The target is the bacterial small ribosomal subunit protein bS16.

Target sequence: MAVKLRLKRMGAKQKPYYRIVAADSRASRDGKFIEIVGTYNPLLDKDKVTLDEEKIIGWLKNGALPTATVKSILSDAGVWAKFKEVKTTKKEEKKTKESGE

Starting minibinder sequence: SNQALWEELIQEVMLIPHNFSKAGGREETIEKFARKFEIVLRRYNREVQRMMLEELKRMANNAKKKIDRKFLKELVRVAERILSQ

Folding the sequences together gives this model.
Amino acid sequence: MAVKLRLKRMGAKQKPYYRIVAADSRASRDGKFIEIVGTYNPLLDKDKVTLDEEKIIGWLKNGALPTATVKSILSDAGVWAKFKEVKTTKKEEKKTKESGE
Amino acid sequence: SNQALWEELIQEVMLIPHNFSKAGGREETIEKFARKFEIVLRRYNREVQRMMLEELKRMANNAKKKIDRKFLKELVRVAERILSQ
């Protein structure tokens, strides 16, 4: 596993907000990230979150792991559910086995 | 490094204001979420705790809703108490 979806503090020094980024977990020491896939500002009344769903789902399908906070954000926005719909094309396998019960 | 630990703390801490808002952002729940914050913060060294304190102060200064500001000020109070120990 090499890529995480995580928050990165951006914005003006005295006005914090966060971007949601795809970053190689090994390269995060340099503060580098691969690309921005959204924003998160919990202090706004509206539009606290913006998400590029296509990019996010693409990263998730390639094995990127969201942090707990990002996963919660994605769940609230319905993006996690949409990703799980893509994933459930594999779910037909589950109905066939129950021997361990 | 303290910078790497700071980035990990940000990931864990930001779940708390997110969940506070998701639960309705009610005044009676502030203490519950502040206790969750305390548990997380105590796992980090003093310098990282100090970095979080300053970030929370900045967030509180920028909060527009009264309830969010009250919540963030309670998180500031918790961090100050930990650092005073």
């Amino acid at each position: 596993m090499a890529v995480k979806l995580r928050l990165k503090r951006m914005g003006a020094k005295q006005k914090p907000y966060y971007r949601i980024v795809a970053a190689d977990s090994r390269a995060s020491r340099d503060g580098k990230f691969i690309e921005i896939v959204g924003t998160y500002n919990p202090l706004l009344d509206k539009d606290k979150v913006t998400l590029d769903e296509e990019k996010i789902i693409g990263w998730l399908k390639n094995g990127a792991l969201p942090t707990a906070t990002v996963k919660s954000i994605l769940s609230d926005a319905g993006v996690w559910a949409k990703f799980k719909e893509v994933k459930t094309t594999k779910k037909e396998e589950k109905k066939t086995k129950e021997s361990g019960e | 490094s303290n910078q790497a630990l700071w980035e990990e703390l940000i990931q864990e801490v930001m779940l708390i204001p997110h969940n506070f808002s998701k639960a309705g952002g009610r005044e009676e729940t502030i203490e519950k979420f502040a206790r969750k914050f305390e548990i997380v913060l105590r796992r980090y060294n003093r310098e990282v705790q100090r970095m979080m304190l300053e970030e929370l102060k900045r967030m509180a200064n920028n909060a527009k809703k009264k309830i969010d500001r009250k919540f963030l000020k309670e998180l500031v109070r918790v961090a100050e108490r930990i650092l005073s120990q």

All the structures and binding outcomes here are computed predictions, and none has been measured.

## Aspartate at 55

The binder's Glu55 forms a salt bridge with target Arg9, hydrogen-bonds to Tyr18 and rests against Pro16, so what does aspartate in place of Glu55 do? It is predicted to bind worse, and the starting design stays. No reliable pose emerges, but the shorter acid may struggle to reach those partners.

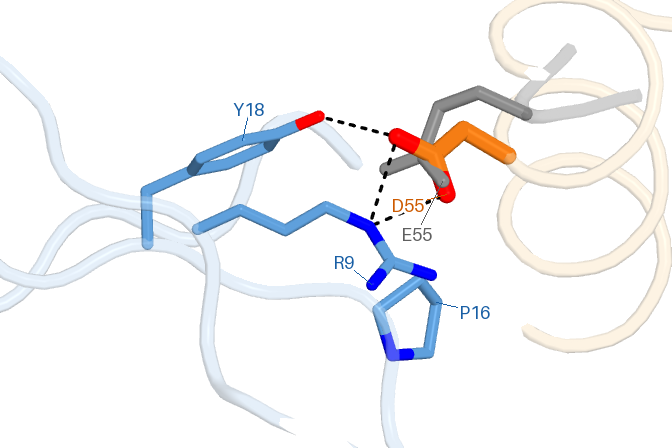
Aspartate (orange) in place of Glu55 (gray), with target Arg9, Pro16 and Tyr18 in blue. These views use one predicted model apiece and draw its polar contacts as dashes; the text goes by what most predictions agree on, which may be fewer bonds.

## Arginine at 65

What about arginine in place of Lys65, a binder loop residue lying against target Asp45? Predicted binding is about the same, so lysine stays. Arginine adds a salt bridge to Asp45 but sits near the target's positive Lys48, and the effects may cancel.

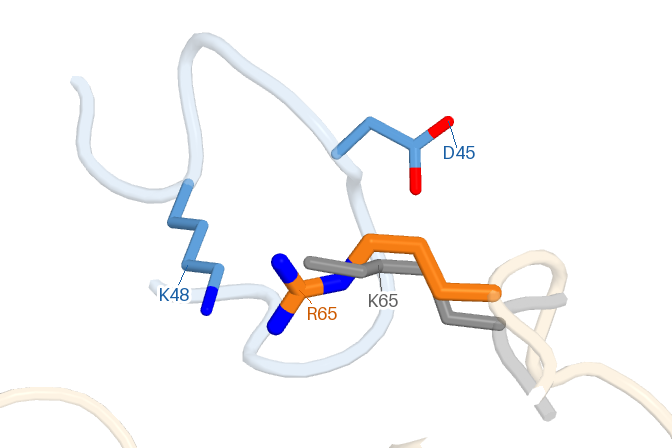
Arginine in place of Lys65, with target Asp45 and Lys48.

## Tyrosine at 58

Binder Arg58 hydrogen-bonds to the target's Lys13 backbone and touches Gln14 and Pro16, close to the like-charged Arg9. How does tyrosine in place of Arg58 fare? It is roughly level by the score and is not kept. Its placement is uncertain, so contacts cannot explain the tie.

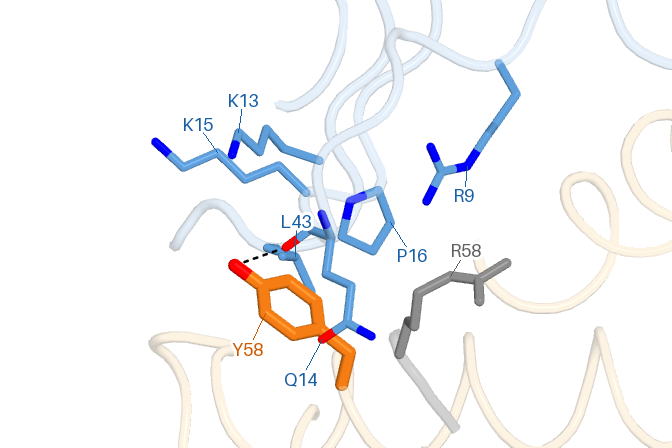
Tyrosine in place of Arg58, with target Arg9, Lys13, Gln14 and Pro16.

## Arginine at 10

Binder Ile10 leans on target Tyr18, so what follows from arginine in place of Ile10? A weaker binder is expected, and isoleucine stays. The variant has no dependable pose, though a long, charged side chain plausibly suits this nonpolar contact poorly.

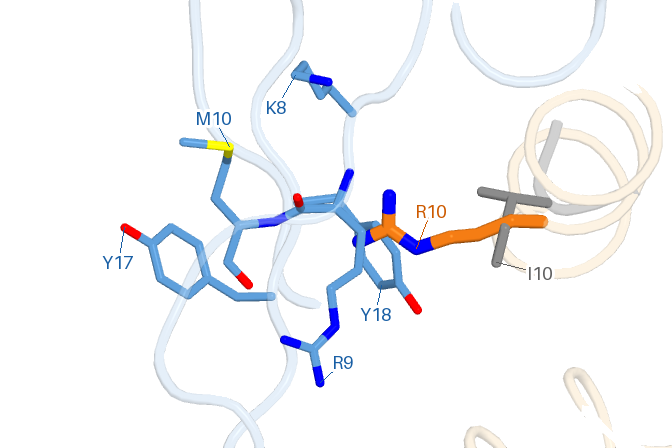
Arginine in place of Ile10, overlaid on the earlier pose, with target Lys8, Arg9 and Tyr18.

## Glutamine at 55

What happens with glutamine in place of Glu55, facing target Arg9, Pro16 and Tyr18? The variant is inferior by the score and is dropped. Its pose is unresolved, but glutamine has glutamate's length without its charge, which suggests that the salt bridge matters.

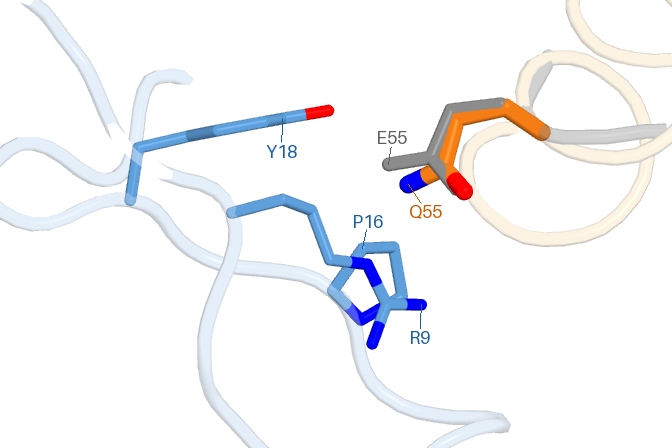
Glutamine in place of Glu55, overlaid on the earlier pose, with target Arg9, Pro16 and Tyr18.

## Valine at 59

Binder Met59 nestles against target Leu43. What would you expect of valine in place of Met59? It is predicted to bind worse, so methionine remains. With no trustworthy pose, we can only infer that valine is too short, or that its branching suits the helix poorly.

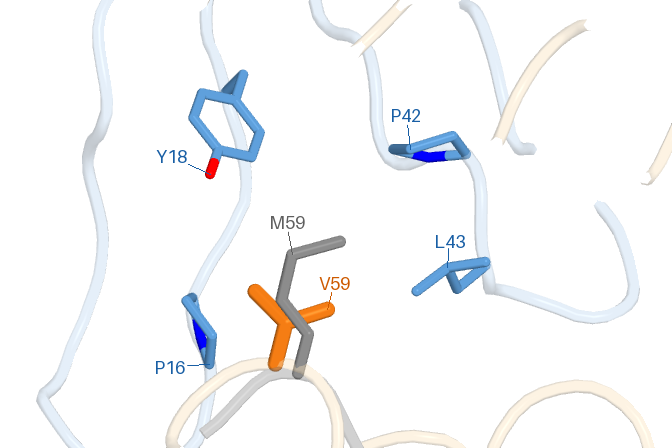
Valine in place of Met59, with target Pro16, Tyr18, Pro42 and Leu43.

## Methionine at 55

And methionine in place of Glu55, the partner of target Arg9, Pro16 and Tyr18? This is expected to be a weaker binder, and glutamate stays. The pose is uncertain, but together with aspartate and glutamine, the result suggests that this position needs both reach and negative charge.

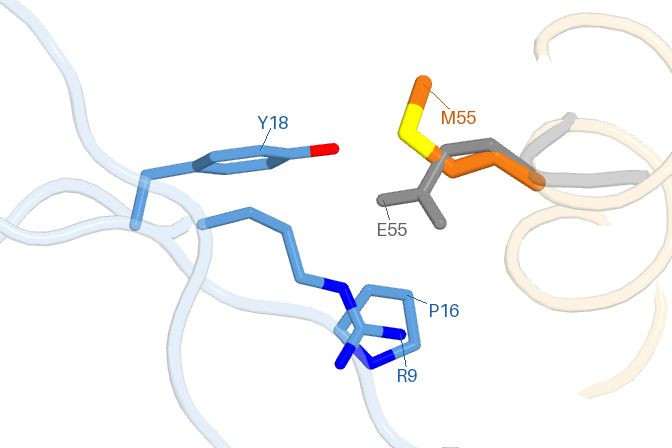
Methionine in place of Glu55, overlaid on the earlier pose, with target Arg9, Pro16 and Tyr18.

## Histidine at 17

Pro17, in the binder's first helix, makes no lasting contact with the target. What does histidine in place of Pro17 do? The variant is predicted to bind far better and becomes the best design so far.

His17 settles against target Pro42 and Leu43. Binder Met14 also reaches Pro42, Ala63 meets Leu43, and Lys64 makes a backbone-to-backbone hydrogen bond with Leu43. Binder Gln11 and Ser21 let go of target Arg6 and Lys48, respectively. The gain may come from the new packing, from removing a helix-distorting proline, or from both.

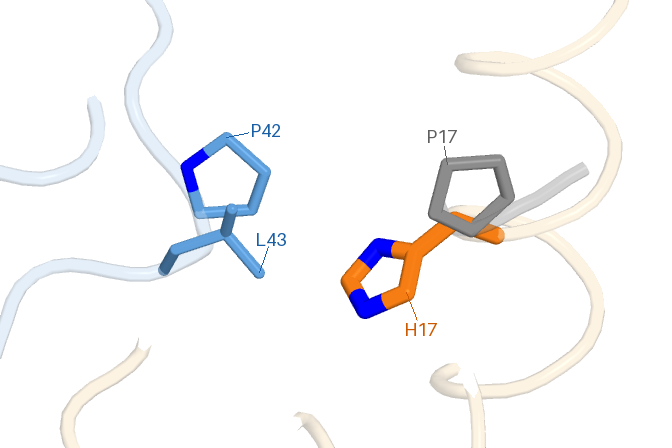
Histidine in place of Pro17, with target Pro42 and Leu43.

## Valine at 72

Leu72, in the binder's fourth helix, touches target Leu43. How does valine in place of Leu72 compare? It is superior by the score and is carried forward with His17. Valine only grazes Leu43, while binder Met59 gains contact with target Tyr18. Perhaps the smaller side chain lets its neighbours settle more closely.

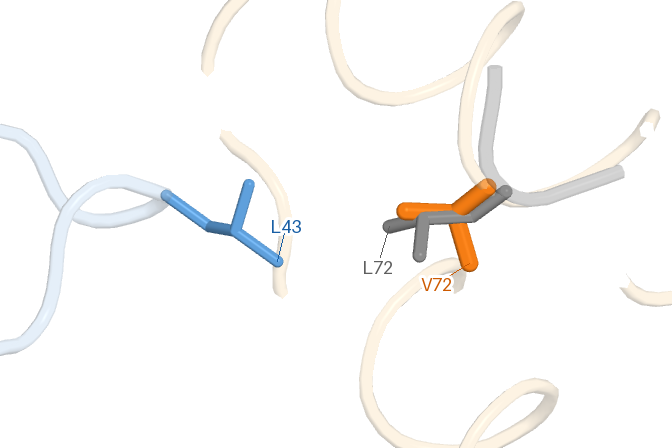
Valine in place of Leu72, with target Leu43.

## Methionine at 58

What comes of methionine in place of Arg58, which bonds to the target's Lys13 backbone and lies along Gln14 and Pro16? Predicted binding hardly changes, and arginine stays. Methionine keeps the packing without the hydrogen bond, a loss possibly offset by ending the repulsion with target Arg9.

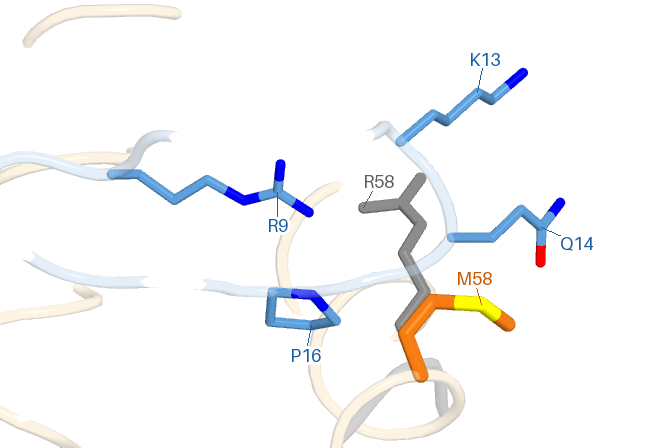
Methionine in place of Arg58, with target Arg9, Lys13, Gln14 and Pro16.

## Threonine at 10

How does threonine in place of Ile10, the neighbour of target Tyr18, turn out? It is predicted to bind far worse and is discarded. No reliable pose is found. Threonine is branched like isoleucine but smaller and polar, so this result, like arginine's, points to a need for hydrophobic bulk.

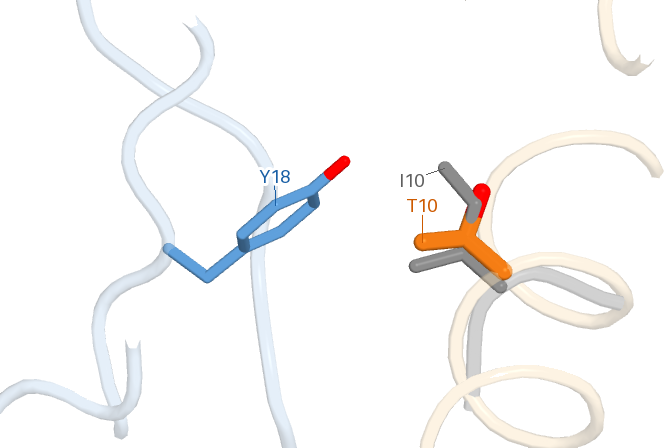
Threonine in place of Ile10, with target Tyr18.

## Tryptophan at 68

Asp68, in the binder's fourth helix, rests on target Leu43. What is the effect of tryptophan in place of Asp68? A much weaker binder is expected, so aspartate stays. The ring merely brushes target Leu43, Leu44, Asp45 and Lys48. Despite new contacts elsewhere, Leu43 loses its packing with binder His17 and its backbone bond to Lys64, suggesting that the bulk unsettles the fit around this target loop.

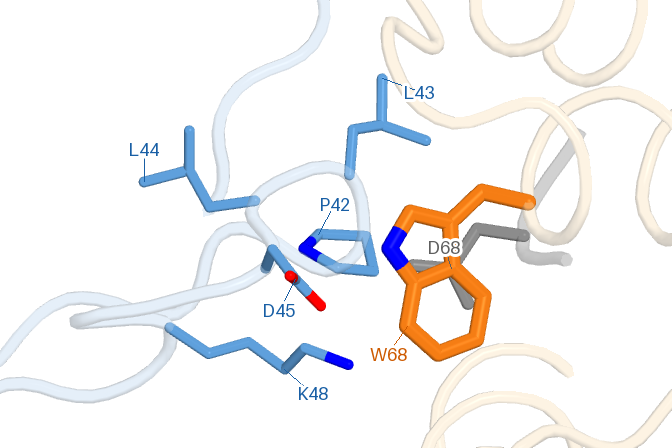
Tryptophan in place of Asp68, with target Leu43, Leu44, Asp45 and Lys48.

## Threonine at 68

What, then, of threonine in place of Asp68, at the same contact with target Leu43? It is far inferior by the score and is set aside. Threonine still touches Leu43, but binder His17 no longer does, and binder His18 loses its hydrogen bond to target Tyr40. Aspartate may matter for organizing the surrounding interface.

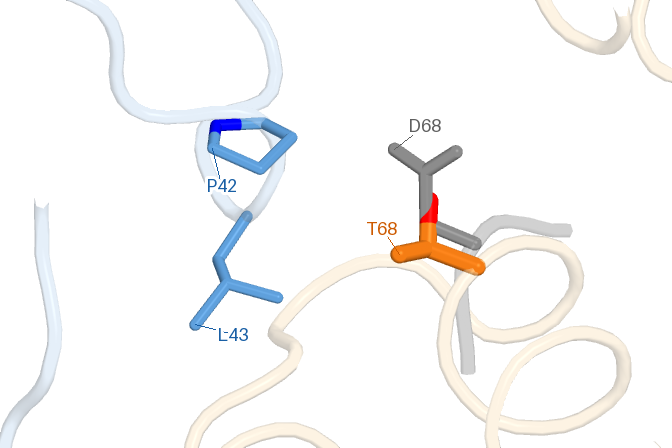
Threonine in place of Asp68, with target Pro42 and Leu43.

## Phenylalanine at 18

Binder His18 hydrogen-bonds to target Tyr40 and the Ser72 backbone, and lies against Ser72 and Asp76. Where does phenylalanine in place of His18 lead? It is expected to make a stronger binder, and joins His17 and Val72 in the best design so far. The ring keeps the packing and gives up the hydrogen bonds. Those bonds may have done little to repay the cost of stripping water from histidine.

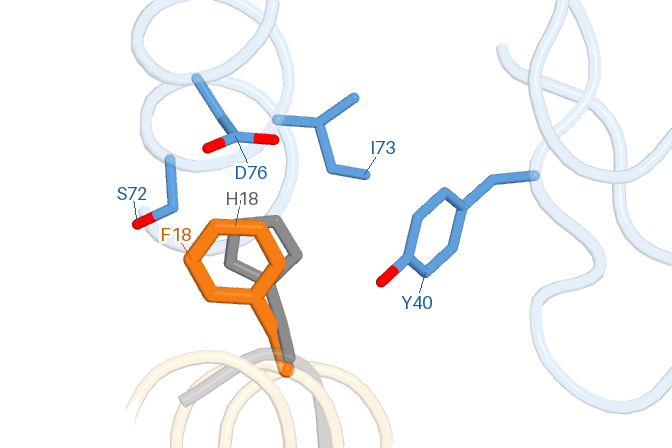
Phenylalanine in place of His18, with target Tyr40, Ser72, Ile73 and Asp76.

## Leucine at 7

Binder Glu7 forms salt bridges with target Arg6 and Lys8. What happens with leucine in place of Glu7? The variant is predicted to bind worse, and glutamate remains. Leucine only skims target Arg6 and Arg9, probably a poor exchange for charge pairing on this basic strand.

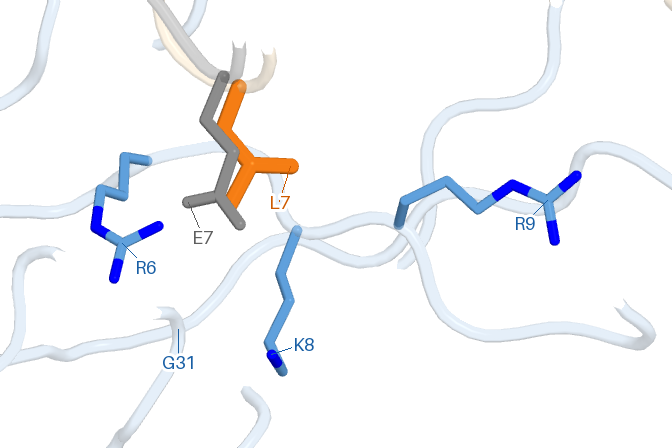
Leucine in place of Glu7, with target Arg6, Lys8 and Arg9.

## Methionine at 11

Binder Gln11 fits against target Leu7 and Thr67, hydrogen-bonding to Thr67 and the Leu7 backbone, while its own backbone bonds to Thr69. How does methionine in place of Gln11 fare? It is far inferior by the score, so glutamine stays. The pose is unresolved, but methionine cannot reproduce the amide's hydrogen bonds, which likely anchor the helix.

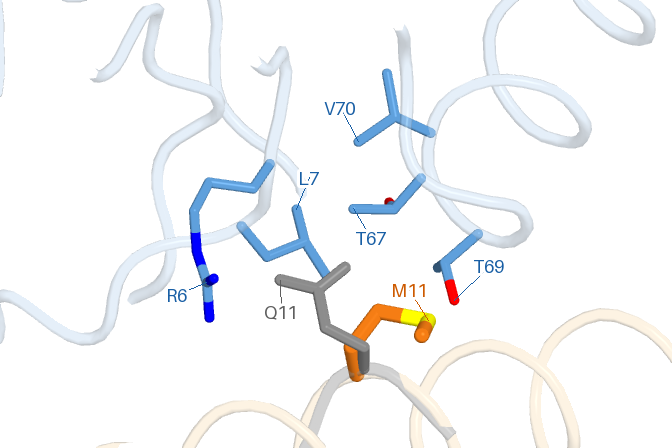
Methionine in place of Gln11, overlaid on the earlier pose, with target Leu7, Thr67 and Thr69.

## Glutamine at 58

What would you guess for glutamine in place of Arg58, which meets the target's Lys13 backbone, Gln14 and Pro16? A weaker binder is expected, and the mutation is dropped. Glutamine keeps the packing but loses the Lys13 bond. Methionine does likewise with no clear cost in an earlier design, so the cause may be glutamine's polarity or shifts elsewhere, such as binder His17 leaving target Leu43.

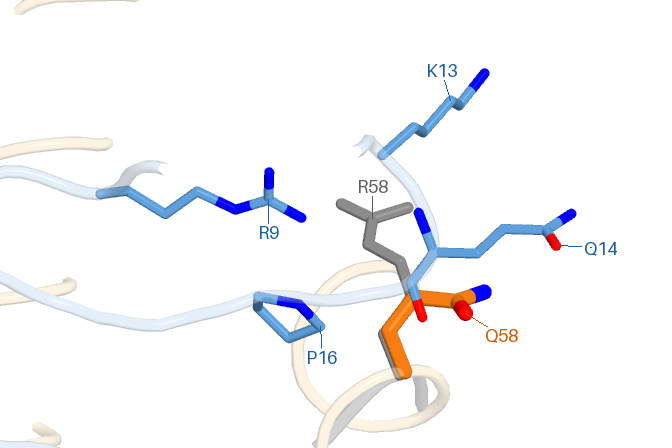
Glutamine in place of Arg58, with target Arg9, Lys13, Gln14 and Pro16.

## Serine at 68

How does serine in place of Asp68, which sits against target Leu43, compare? It is predicted to bind far worse, so aspartate remains. Serine makes no persistent target contact, and Leu43 loses binder His17's packing and Lys64's backbone bond. Since large, medium and small replacements all suffer, aspartate's charge or shape probably supports the local structure, though the contacts do not show how.

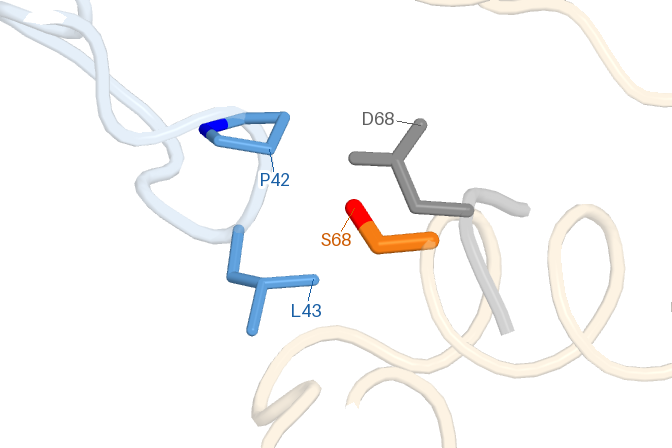
Serine in place of Asp68, with target Pro42 and Leu43.

## Leucine at 62

Binder Asn62 hydrogen-bonds to the backbone of target Gln14. What does leucine in place of Asn62 do? The two are about even by the score, and asparagine stays. Leucine rests on target Pro16 instead, while binder Met59 loses that contact, apparently an even trade.

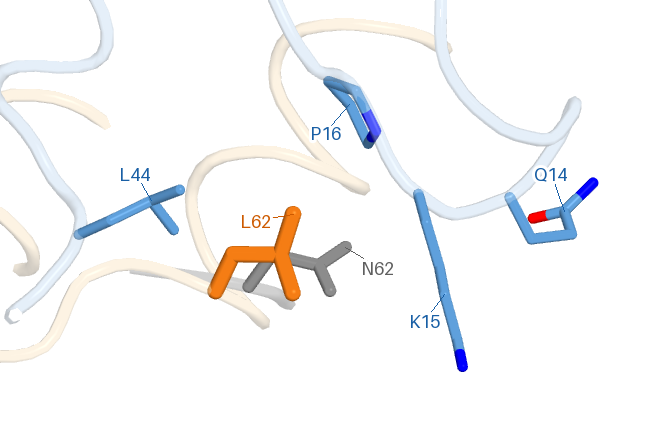
Leucine in place of Asn62, with target Gln14, Lys15, Pro16 and Leu44.

## What bS16 asks of a binder

The best design overall carries histidine in place of Pro17, phenylalanine in place of His18 and valine in place of Leu72. It is predicted to bind far better than the starting design, with a confidently modelled interface.

Final sequence: SNQALWEELIQEVMLIHFNFSKAGGREETIEKFARKFEIVLRRYNREVQRMMLEELKRMANNAKKKIDRKFVKELVRVAERILSQ

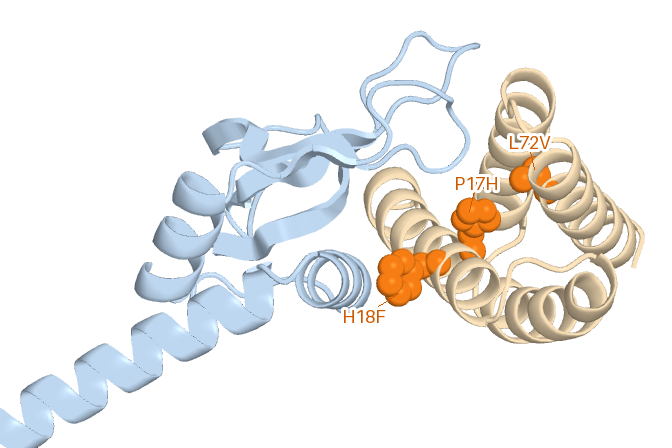
The final complex, with the target pale blue, the binder pale orange and the mutated side chains as orange spheres.

The predictions favor glutamates at binder positions 7 and 55, facing the target's basic Arg6, Lys8 and Arg9, and glutamine at 11 to hydrogen-bond with Thr67 and the Leu7 backbone. They favor hydrophobic bulk around target Tyr18, supplied by binder Ile10, Met59 and the untested Met14. Around target Pro42 and Leu43, they prefer histidine to proline at 17, valine to leucine at 72, and aspartate at 68. Against target Ser72 and Asp76, they prefer phenylalanine's nonpolar ring at 18.

Binder positions 58, 62 and 65 tolerate some change, although glutamine at 58 is disfavored. The predictions argue against shortening Glu55 or Met59 and against neutralizing Glu7 or Glu55, and most strongly against a small polar residue at 10, losing the amide at 11, or replacing Asp68.